# Sequence Variants of a Nanobody Against the Transcriptional Repressor CzrA

Target, the bacterial HTH-type transcriptional repressor CzrA: MTQGPERHAIPSDDALALVADRFRALADPLRLRLLRELMDGERSVQELVSRTGILQPSVSKHLAVLRAEGIVLRRPRGASVFYSIADPSVLELCEIVCRGLERRLSGHLEALSRPATRRSARR
Starting design, a nanobody: QVQLQESGGGLVQPGGSLRLSCAASGLTLSYYWASWYRQAPGKERELVATTSPIGTIIQYADSVKGRFTISRDNAKNTVSLQMNSLKPEDTAVYYCNLYSRFLRGGANYWGQGTQVTVSS

This is the structural model for those sequences.
Amino acid sequence: MTQGPERHAIPSDDALALVADRFRALADPLRLRLLRELMDGERSVQELVSRTGILQPSVSKHLAVLRAEGIVLRRPRGASVFYSIADPSVLELCEIVCRGLERRLSGHLEALSRPATRRSARR
Amino acid sequence: QVQLQESGGGLVQPGGSLRLSCAASGLTLSYYWASWYRQAPGKERELVATTSPIGTIIQYADSVKGRFTISRDNAKNTVSLQMNSLKPEDTAVYYCNLYSRFLRGGANYWGQGTQVTVSS
Repeated sequence: MTQGPERHAIPSDDALALVADRFRALADPLRLRLLRELMDGERSVQELVSRTGILQPSVSKHLAVLRAEGIVLRRPRGASVFYSIADPSVLELCEIVCRGLERRLSGHLEALSRPATRRSARR
Repeated sequence: QVQLQESGGGLVQPGGSLRLSCAASGLTLSYYWASWYRQAPGKERELVATTSPIGTIIQYADSVKGRFTISRDNAKNTVSLQMNSLKPEDTAVYYCNLYSRFLRGGANYWGQGTQVTVSS
């Protein structure tokens, strides 16, 4: 065992590649939708298909990407397979990014708003 | 069903301490921003302290910095507020709030509140 990375505050180039892989796993709207469906607890693949409308081969493929990065856990239970959030830090990252987007979009709306049309656009 | 139950309020002398607790049920706390708000009579509800879902971001109102500490225990599904060096200006009803912007488009849960009174 050589000098450990605990002597450095900055990740090595190899560690940066691992970090990038985790961001890459999140860079897909369908995977983000699947993560949202898992917020309230574990769900089977069939439940995820039903709730998202994404075809099962695509759901399974996306879950495999998330699982490979340790973002979700796969739990067989009887005849069904369930998935759940394994890494809560992923949800925190998404919340941080979404808050930043909210501020940017709100700033745009404030700069452009004051027309009478703003009062009813909601859904 | 989601329920938030605050506890730990009461009457305390200036300079004293209280610890508020918020027990959450019906959800997984680590998916939510957890915050304490307070509302004094005749005033608007104001943010006191907030912590991100796993606690890497913590923010306080300027009026309570250095005196109050928010903490979360995701394993026990509880959020706490340690309040030290209490002042009469801290008198208010304190509310626990859980919020998730990303997953539920603004899921937003409030407790019923607990009274804190700082008086000699």

Residues are numbered sequentially along each chain as shown, not by an antibody scheme. All structures and effects described here were computed from models of the interface; none was measured in the laboratory.

The site on CzrA is built mainly from two helical stretches, Leu32 to Asp40 and Pro88 to Glu102, with Ser84 and Ile85 on a neighbouring strand. It combines an apolar floor (Leu32, Leu35, Met39, Leu91, Cys94, Cys98) with acidic residues (Glu92, Glu95, Glu102) and two basic ones (Arg36, Arg99). In the starting model, CDR2 of the nanobody lay along Glu92, while CDR3 placed Phe102 over the apolar floor and Arg101 beside Glu102. Each variant below was compared with the best design so far.

## 1. Y32V + I57V

This variant joined a replacement in CDR1 to one in CDR2. It was predicted to be tolerated, leaving binding essentially unchanged. In the starting design Tyr32 had no lasting contact with the target, and Ile57 packed against the target's Ile96. The positions of the two new valines could not be modelled reliably, so their contacts are unknown. The neutral result may reflect how little Tyr32 contributed in this model and the apolar character that valine kept at position 57. Neither replacement was carried forward.

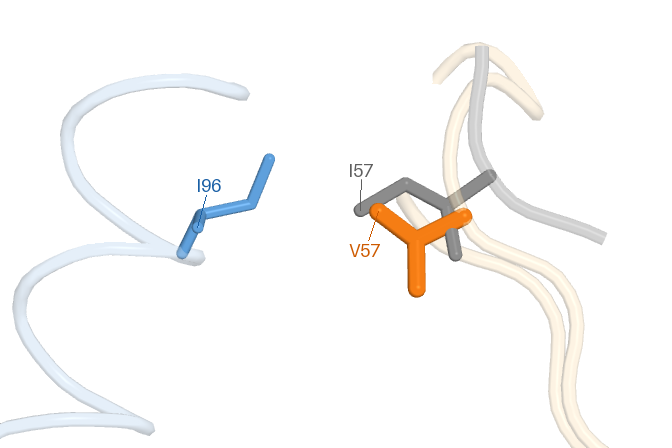
Close-up of I57V with Ile96 of the target; the old side chain is gray, the new one orange and the target blue. The close-ups each come from a single predicted structure, whose polar contacts are dashed; the discussion ignores those that don't recur across predictions.

## 2. P53V

The replacement of Pro53 in CDR2 was predicted to improve binding, and Val53 became part of the best design so far. Pro53 had rested against Glu92 and Glu95 of the target. Val53 kept the contact with Glu92 and added a hydrogen bond to it from its own backbone. Proline's backbone has one hydrogen-bonding group fewer than valine's, which may account for the gain. Elsewhere, the binder's Tyr31 reached Pro88 and Phe102 reached Leu35, although Ile57 lost Ile96 and Leu103 lost Leu91.

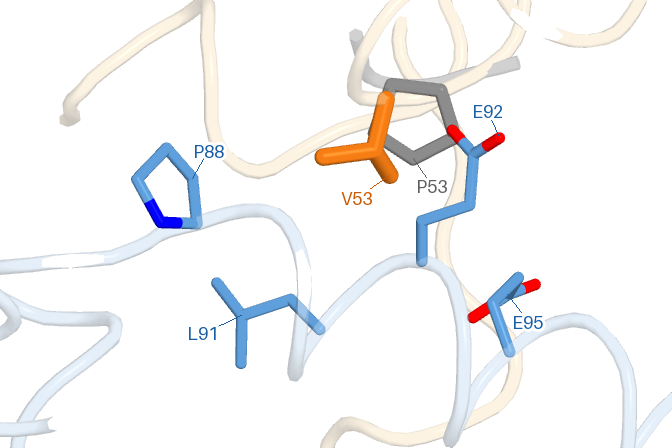
Close-up of P53V with Pro88, Leu91, Glu92 and Glu95 of the target.

## 3. W33S + Y99W

Here a tryptophan was removed from CDR1 and another introduced in CDR3. Together the replacements were predicted to boost binding strongly, and both were carried forward. Trp33 had packed against Glu95 and Arg99 of the target, whereas Ser33 made no lasting contact. Tyr99 had only grazed Glu95; Trp99 packed firmly against it. The binder's Arg101 also formed a salt bridge with Glu95, a pairing of opposite charges that may have helped. In exchange, hydrogen bonds from Thr56 to Glu92 and from Ser100 to Glu95 disappeared. The two effects cannot be separated.

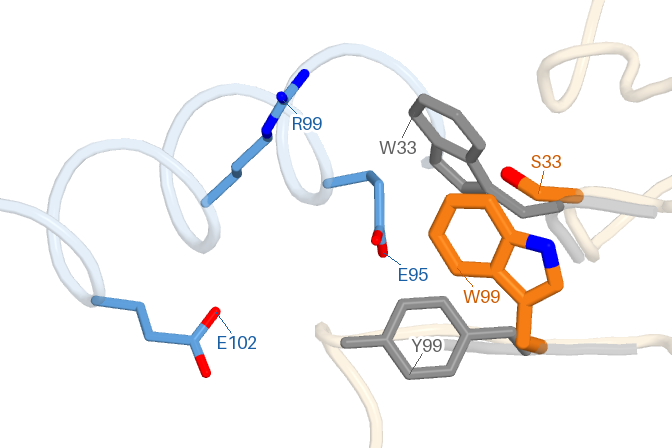
Close-up of W33S and Y99W with Glu95, Arg99 and Glu102 of the target.

## 4. L103W + R104W

Two neighbouring CDR3 residues were both replaced by tryptophan, and the variant was predicted to impair binding. Trp103 touched the same target residues as Leu103 had, Arg36 and Met39. Arg104 had sat near the like charge of Arg36 but formed a salt bridge with Glu37; Trp104 only skimmed Cys98, Leu101 and Leu109. An ionic contact was thus given up without a firm one in return, a possible reason for the decline. The backbone hydrogen bond from Phe102 to Arg36 was lost as well. Leu103 and Arg104 were retained.

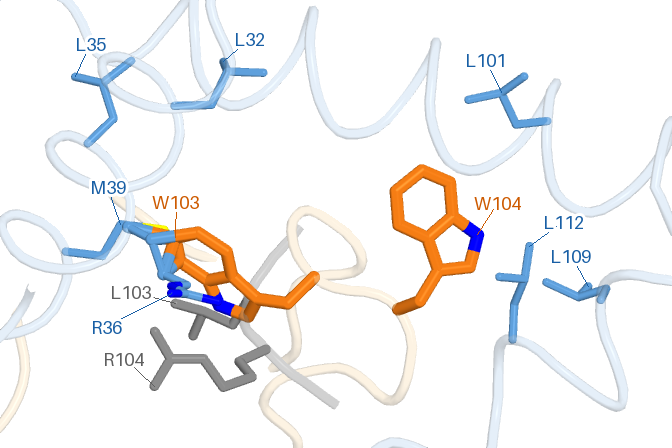
Close-up of L103W and R104W with Leu32, Leu35, Arg36, Met39, Leu101, Leu109 and Leu112 of the target.

## 5. F102Q

Replacing Phe102 in CDR3 with glutamine was predicted to be severely damaging. The phenylalanine had been surrounded by Leu32, Leu35, Arg36, Met39, Leu91, Cys94 and Cys98 of the target. Gln102 kept only Arg36 and Met39, and its backbone hydrogen bond moved from Arg36 to Glu95. The whole binder shifted, and a new hydrogen bond from Tyr32 to the backbone of Met39 did not compensate. A polar side chain is probably a poor match for so apolar a surface. Phe102 was kept.

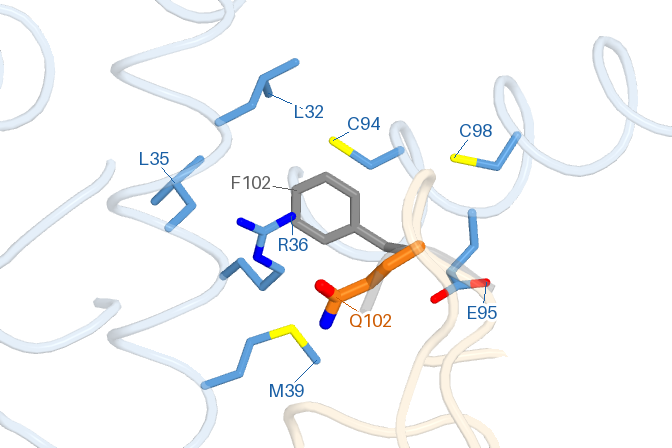
Close-up of F102Q with Leu32, Leu35, Arg36, Met39, Cys94, Glu95 and Cys98 of the target.

## 6. Y32L + G55L

This pair introduced leucine in CDR1 and in CDR2, and it was predicted to diminish binding. By this stage Tyr32 packed against the target's Met39; Leu32 made only passing contact with it. At position 55, glycine and leucine alike did no more than brush Glu92. The loss of the tyrosine ring's contact with Met39 is a plausible cause, though the variant does not isolate it from the change at position 55. The best design so far was unchanged.

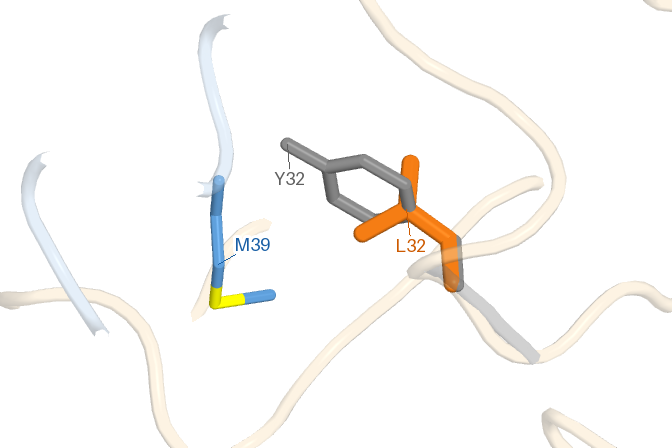
Close-up of Y32L with Met39 of the target.

## 7. F102V

A second replacement of Phe102, this time by valine, was also predicted to impair binding severely. Valine is apolar, like phenylalanine, yet Val102 made only marginal contact with Arg36, Cys94, Glu95 and Cys98 of the target. The binder moved, and Trp99 no longer packed against Glu95. Valine was probably too small to fill the space left by the aromatic ring. Phe102 again remained.

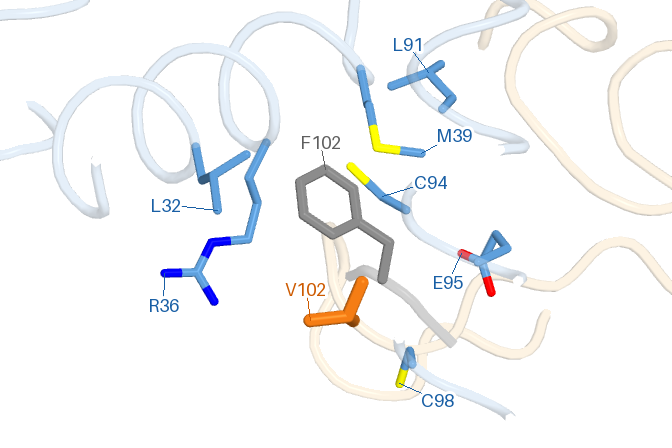
Close-up of F102V with Leu32, Arg36, Met39, Leu91, Cys94, Glu95 and Cys98 of the target.

## 8. I57N + R104W

This variant placed asparagine in CDR2 and returned to tryptophan at position 104, now beside the original Leu103. It was predicted to be advantageous, and both replacements were carried forward. Ile57 had no lasting contact, and Asn57 merely grazed Glu92. Trp104, by contrast, packed against Cys98, Leu101 and Glu102 of the target and hydrogen-bonded to Glu102. These firm contacts may have outweighed the lost salt bridge between Arg104 and Glu37, but the contribution of Asn57 was not isolated. As the binder shifted, Tyr32 gained a hydrogen bond to the backbone of Met39 and Leu103 reached Leu32, while Val53 lost Leu91 and Glu92, and Trp99 lost Glu95.

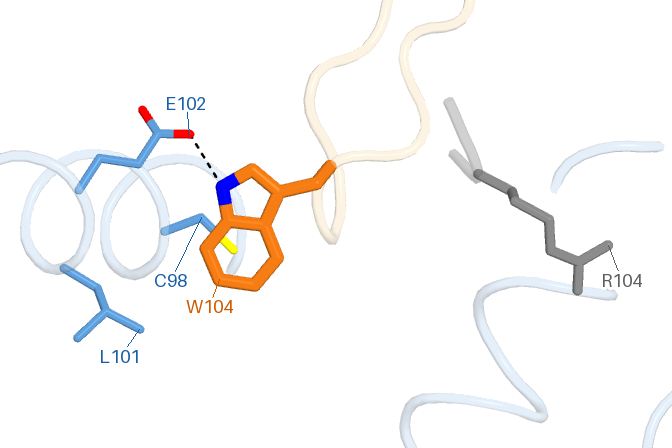
Close-up of R104W with Cys98, Leu101 and Glu102 of the target, the old binder laid onto the new pose.

## 9. L103T

The replacement of Leu103 in CDR3 by threonine was predicted to diminish binding. Leu103 had packed against Leu32 and Arg36 of the target; Thr103 touched Met39 instead. Arg101 gained a salt bridge with Glu95 and contact with Cys98, but Trp104 lost its hydrogen bond to Glu102. Threonine is smaller and more polar than leucine, which may make it less suited to this partly apolar surface. Leu103 stayed in place.

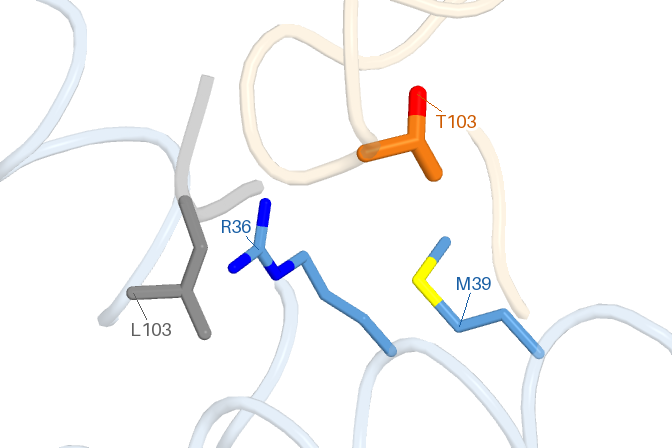
Close-up of L103T with Arg36 and Met39 of the target, the old binder laid onto the new pose.

## 10. T56I

With isoleucine in place of Thr56 in CDR2, predicted binding was about the same. Thr56 had both packed against the target's Glu92 and hydrogen-bonded to it. Ile56 preserved the packing but not the hydrogen bond. Val53 regained contact with Glu92, which may have offset that loss, while Arg101 came near the like charge of Arg99. The replacement was tolerated but not adopted.

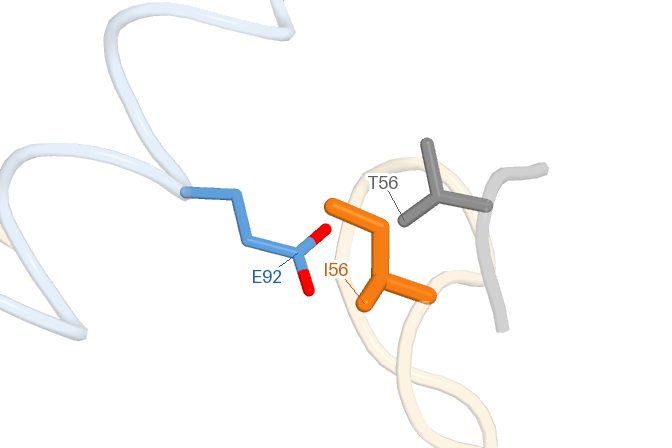
Close-up of T56I with Glu92 of the target.

## 11. Y32N + S52K

Replacements in CDR1 and CDR2 were again combined, and the variant was predicted to be severely damaging. In the best design so far, Tyr32 packed against Met39 and hydrogen-bonded to its backbone, and Ser52 hydrogen-bonded to Glu92 of the target. Neither new side chain could be placed with confidence, so the model does not show what replaced these contacts. Asparagine lacks the aromatic ring of tyrosine, which may have contributed. Lysine carries a charge opposite to that of Glu92, but any benefit was not enough to rescue the pair.

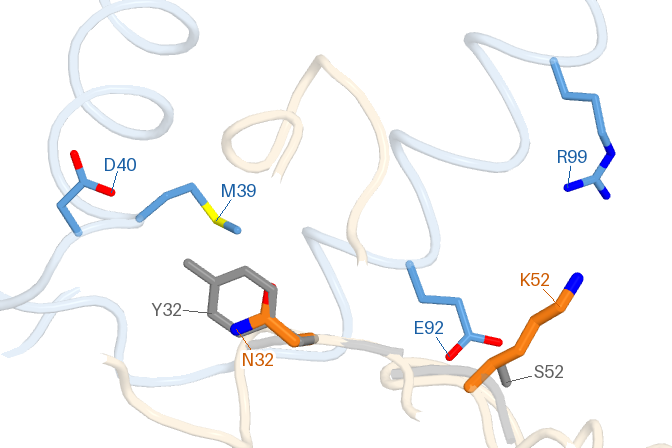
Close-up of Y32N and S52K with Met39, Asp40, Glu92 and Arg99 of the target, the variant laid onto the earlier design's pose.

## 12. S52W

Tryptophan at position 52 in CDR2, tested alone, was predicted to impair binding severely. Ser52 had hydrogen-bonded to Glu92 of the target. No reliable arrangement was obtained for Trp52, so its contacts cannot be described. The large increase in size, at a position that had held a small polar side chain, is a likely but unproven cause. Ser52 was retained.

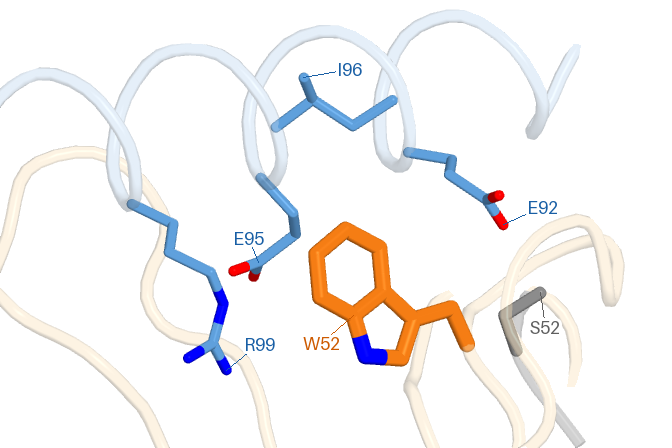
Close-up of S52W with Glu92, Glu95, Ile96 and Arg99 of the target.

## 13. Y32T

Threonine in place of Tyr32 in CDR1 was predicted to diminish binding greatly. Tyr32 had packed against the target's Met39 and hydrogen-bonded to its backbone, and Thr32 retained neither contact. Threonine keeps a hydroxyl group but is much smaller and has no ring, so it may simply have been too short. Arg101 formed a salt bridge with Glu102 but also lay against the like-charged Arg99. The best design so far kept Tyr32.

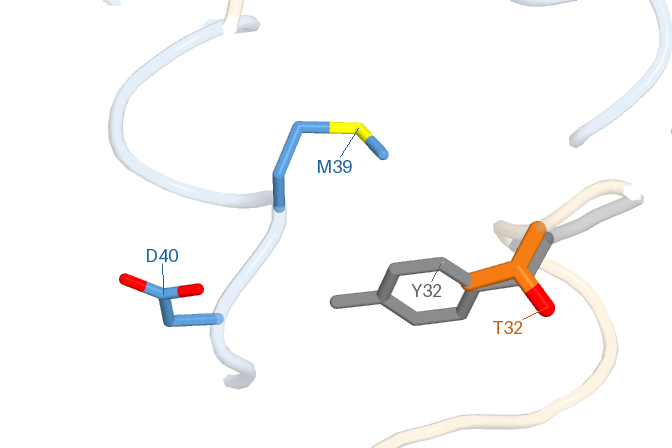
Close-up of Y32T with Met39 and Asp40 of the target.

## 14. S52I + F102I

Isoleucine was introduced in both CDR2 and CDR3, a combination predicted to be severely damaging. Ser52 had supplied its hydrogen bond to Glu92, and Phe102 had packed against Leu35, Arg36, Met39, Leu91 and Cys94 of the target. The model gave no dependable position for either isoleucine. An isoleucine side chain can neither hydrogen-bond to Glu92 nor supply an aromatic ring, so both changes may have contributed; their shares are unknown. Neither was kept.

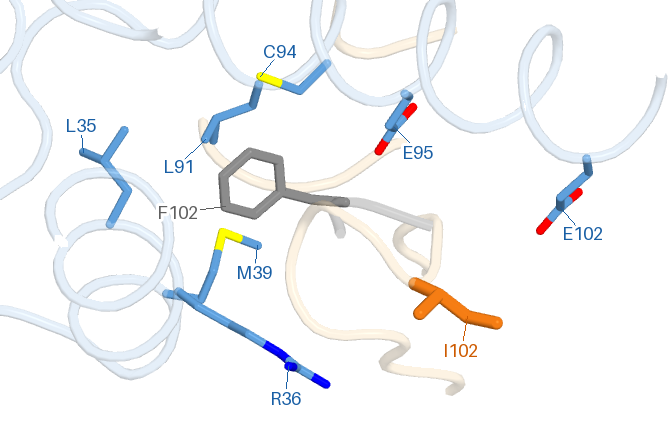
Close-up of F102I with Leu35, Arg36, Met39, Leu91, Cys94, Glu95 and Glu102 of the target, the variant laid onto the earlier design's pose.

## 15. S33L + W104G

This variant enlarged a CDR1 residue and removed the side chain of Trp104 in CDR3. It was predicted to impair binding. Leu33 packed against Glu95 of the target, which Ser33 had only grazed. Gly104, however, gave up the contacts with Cys98, Leu101 and Glu102 and barely met Arg36. With no side chain, glycine could not replace what tryptophan had provided, a probable reason for the loss, although the two changes were not separated. The binder also shifted, costing Tyr32 its hydrogen bond to Met39 and Leu103 its contact with Leu32. Ser33 and Trp104 remained.

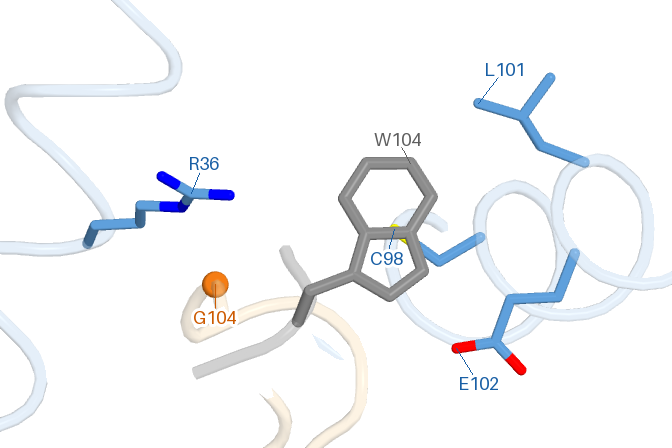
Close-up of W104G with Arg36, Cys98, Leu101 and Glu102 of the target.

## 16. S52R

Arginine at position 52 in CDR2 was predicted to diminish binding. The replacement exchanged the hydrogen bond from Ser52 to Glu92 for packing against Glu92 and a salt bridge with Glu95. It also brought Arg52 close to the target's Arg99, and this repulsion between like charges may have offset the new attraction. Around it, Asn57 gained a hydrogen bond to Glu92, but Thr56 lost its contacts with that residue and Ile54 lost Pro88. Ser52 was kept.

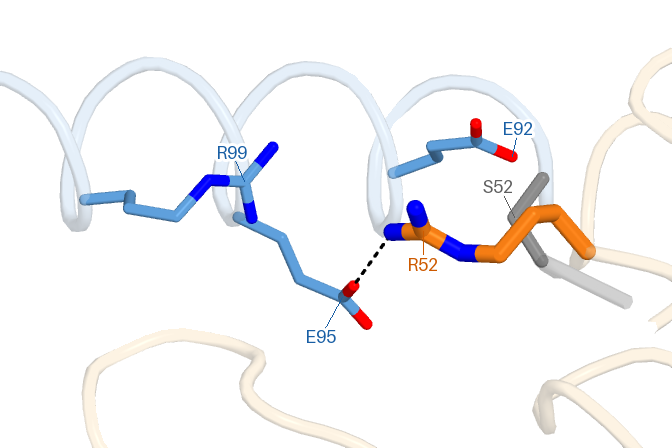
Close-up of S52R with Glu92, Glu95 and Arg99 of the target.

## 17. S100F + R101Y

Two adjacent CDR3 residues were replaced by aromatic ones, and the variant was predicted to be severely damaging. Yet both made more contacts than before. Phe100 packed against Arg36 and Met39 of the target, where Ser100 had only grazed Met39 and Glu95. Tyr101 packed against Glu95, Cys98, Arg99 and Glu102 and hydrogen-bonded to Glu102, replacing the backbone hydrogen bond from Arg101 to Glu95. Phe102 lost Leu91 and Trp104 lost Cys98, but these small losses do not clearly explain so large a decline. Ser100 and Arg101 stayed.

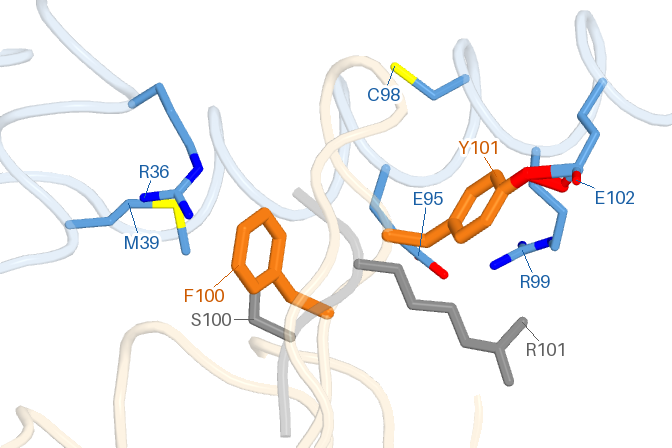
Close-up of S100F and R101Y with Arg36, Met39, Glu95, Cys98, Arg99 and Glu102 of the target.

## The best design overall

The best design was the variant from the eighth trial, which carried W33S, P53V, I57N, Y99W and R104W relative to the start. Its binding was predicted to be far stronger than that of the starting design.

Final design: QVQLQESGGGLVQPGGSLRLSCAASGLTLSYYSASWYRQAPGKERELVATTSVIGTNIQYADSVKGRFTISRDNAKNTVSLQMNSLKPEDTAVYYCNLWSRFLWGGANYWGQGTQVTVSS

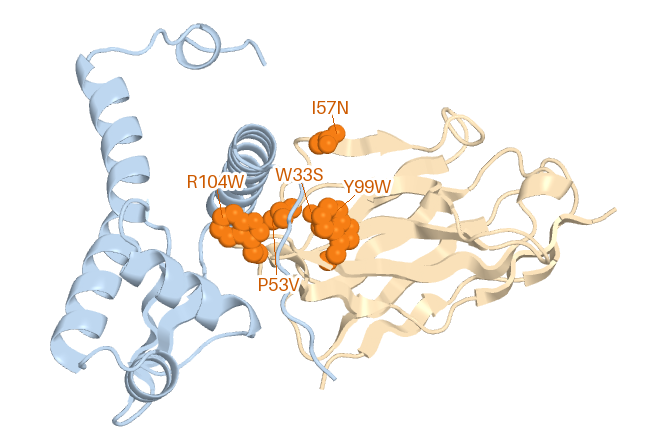
The whole final complex, with the target pale blue, the binder pale orange and the side chains that differ from the start shown as orange spheres.

## What this target wants from a binder

The predictions favor a large aromatic side chain at the centre of CDR3. Phe102 covered the apolar floor around Leu35, Met39, Leu91 and Cys94; glutamine and valine were each strongly unfavorable there, and isoleucine was so in combination. Beside it, leucine was preferred to threonine at position 103. Tryptophan at 104 appeared useful when it packed firmly against Cys98, Leu101 and Glu102, but its benefit was never tested alone and was absent when Trp103 accompanied it.

In CDR1, Tyr32 mattered once it engaged Met39. Threonine was then strongly unfavorable, and leucine and asparagine did poorly in pairs, whereas valine had been tolerated with I57V before that contact formed. In CDR2, the predictions favor a small, polar serine at position 52, facing Glu92: tryptophan and arginine were both unfavorable alone. Valine suited position 53 better than proline, while position 56 accepted either threonine or isoleucine. The gain from W33S and Y99W belongs to the pair.

The acidic residues Glu92, Glu95 and Glu102 invite hydrogen bonds and positive charge, but Arg99 and Arg36 lie close by, so added positive charge needs careful placement. The predictions also advise against small or polar replacements over the apolar floor, and against judging a variant by its number of contacts alone, as Phe100 and Tyr101 showed.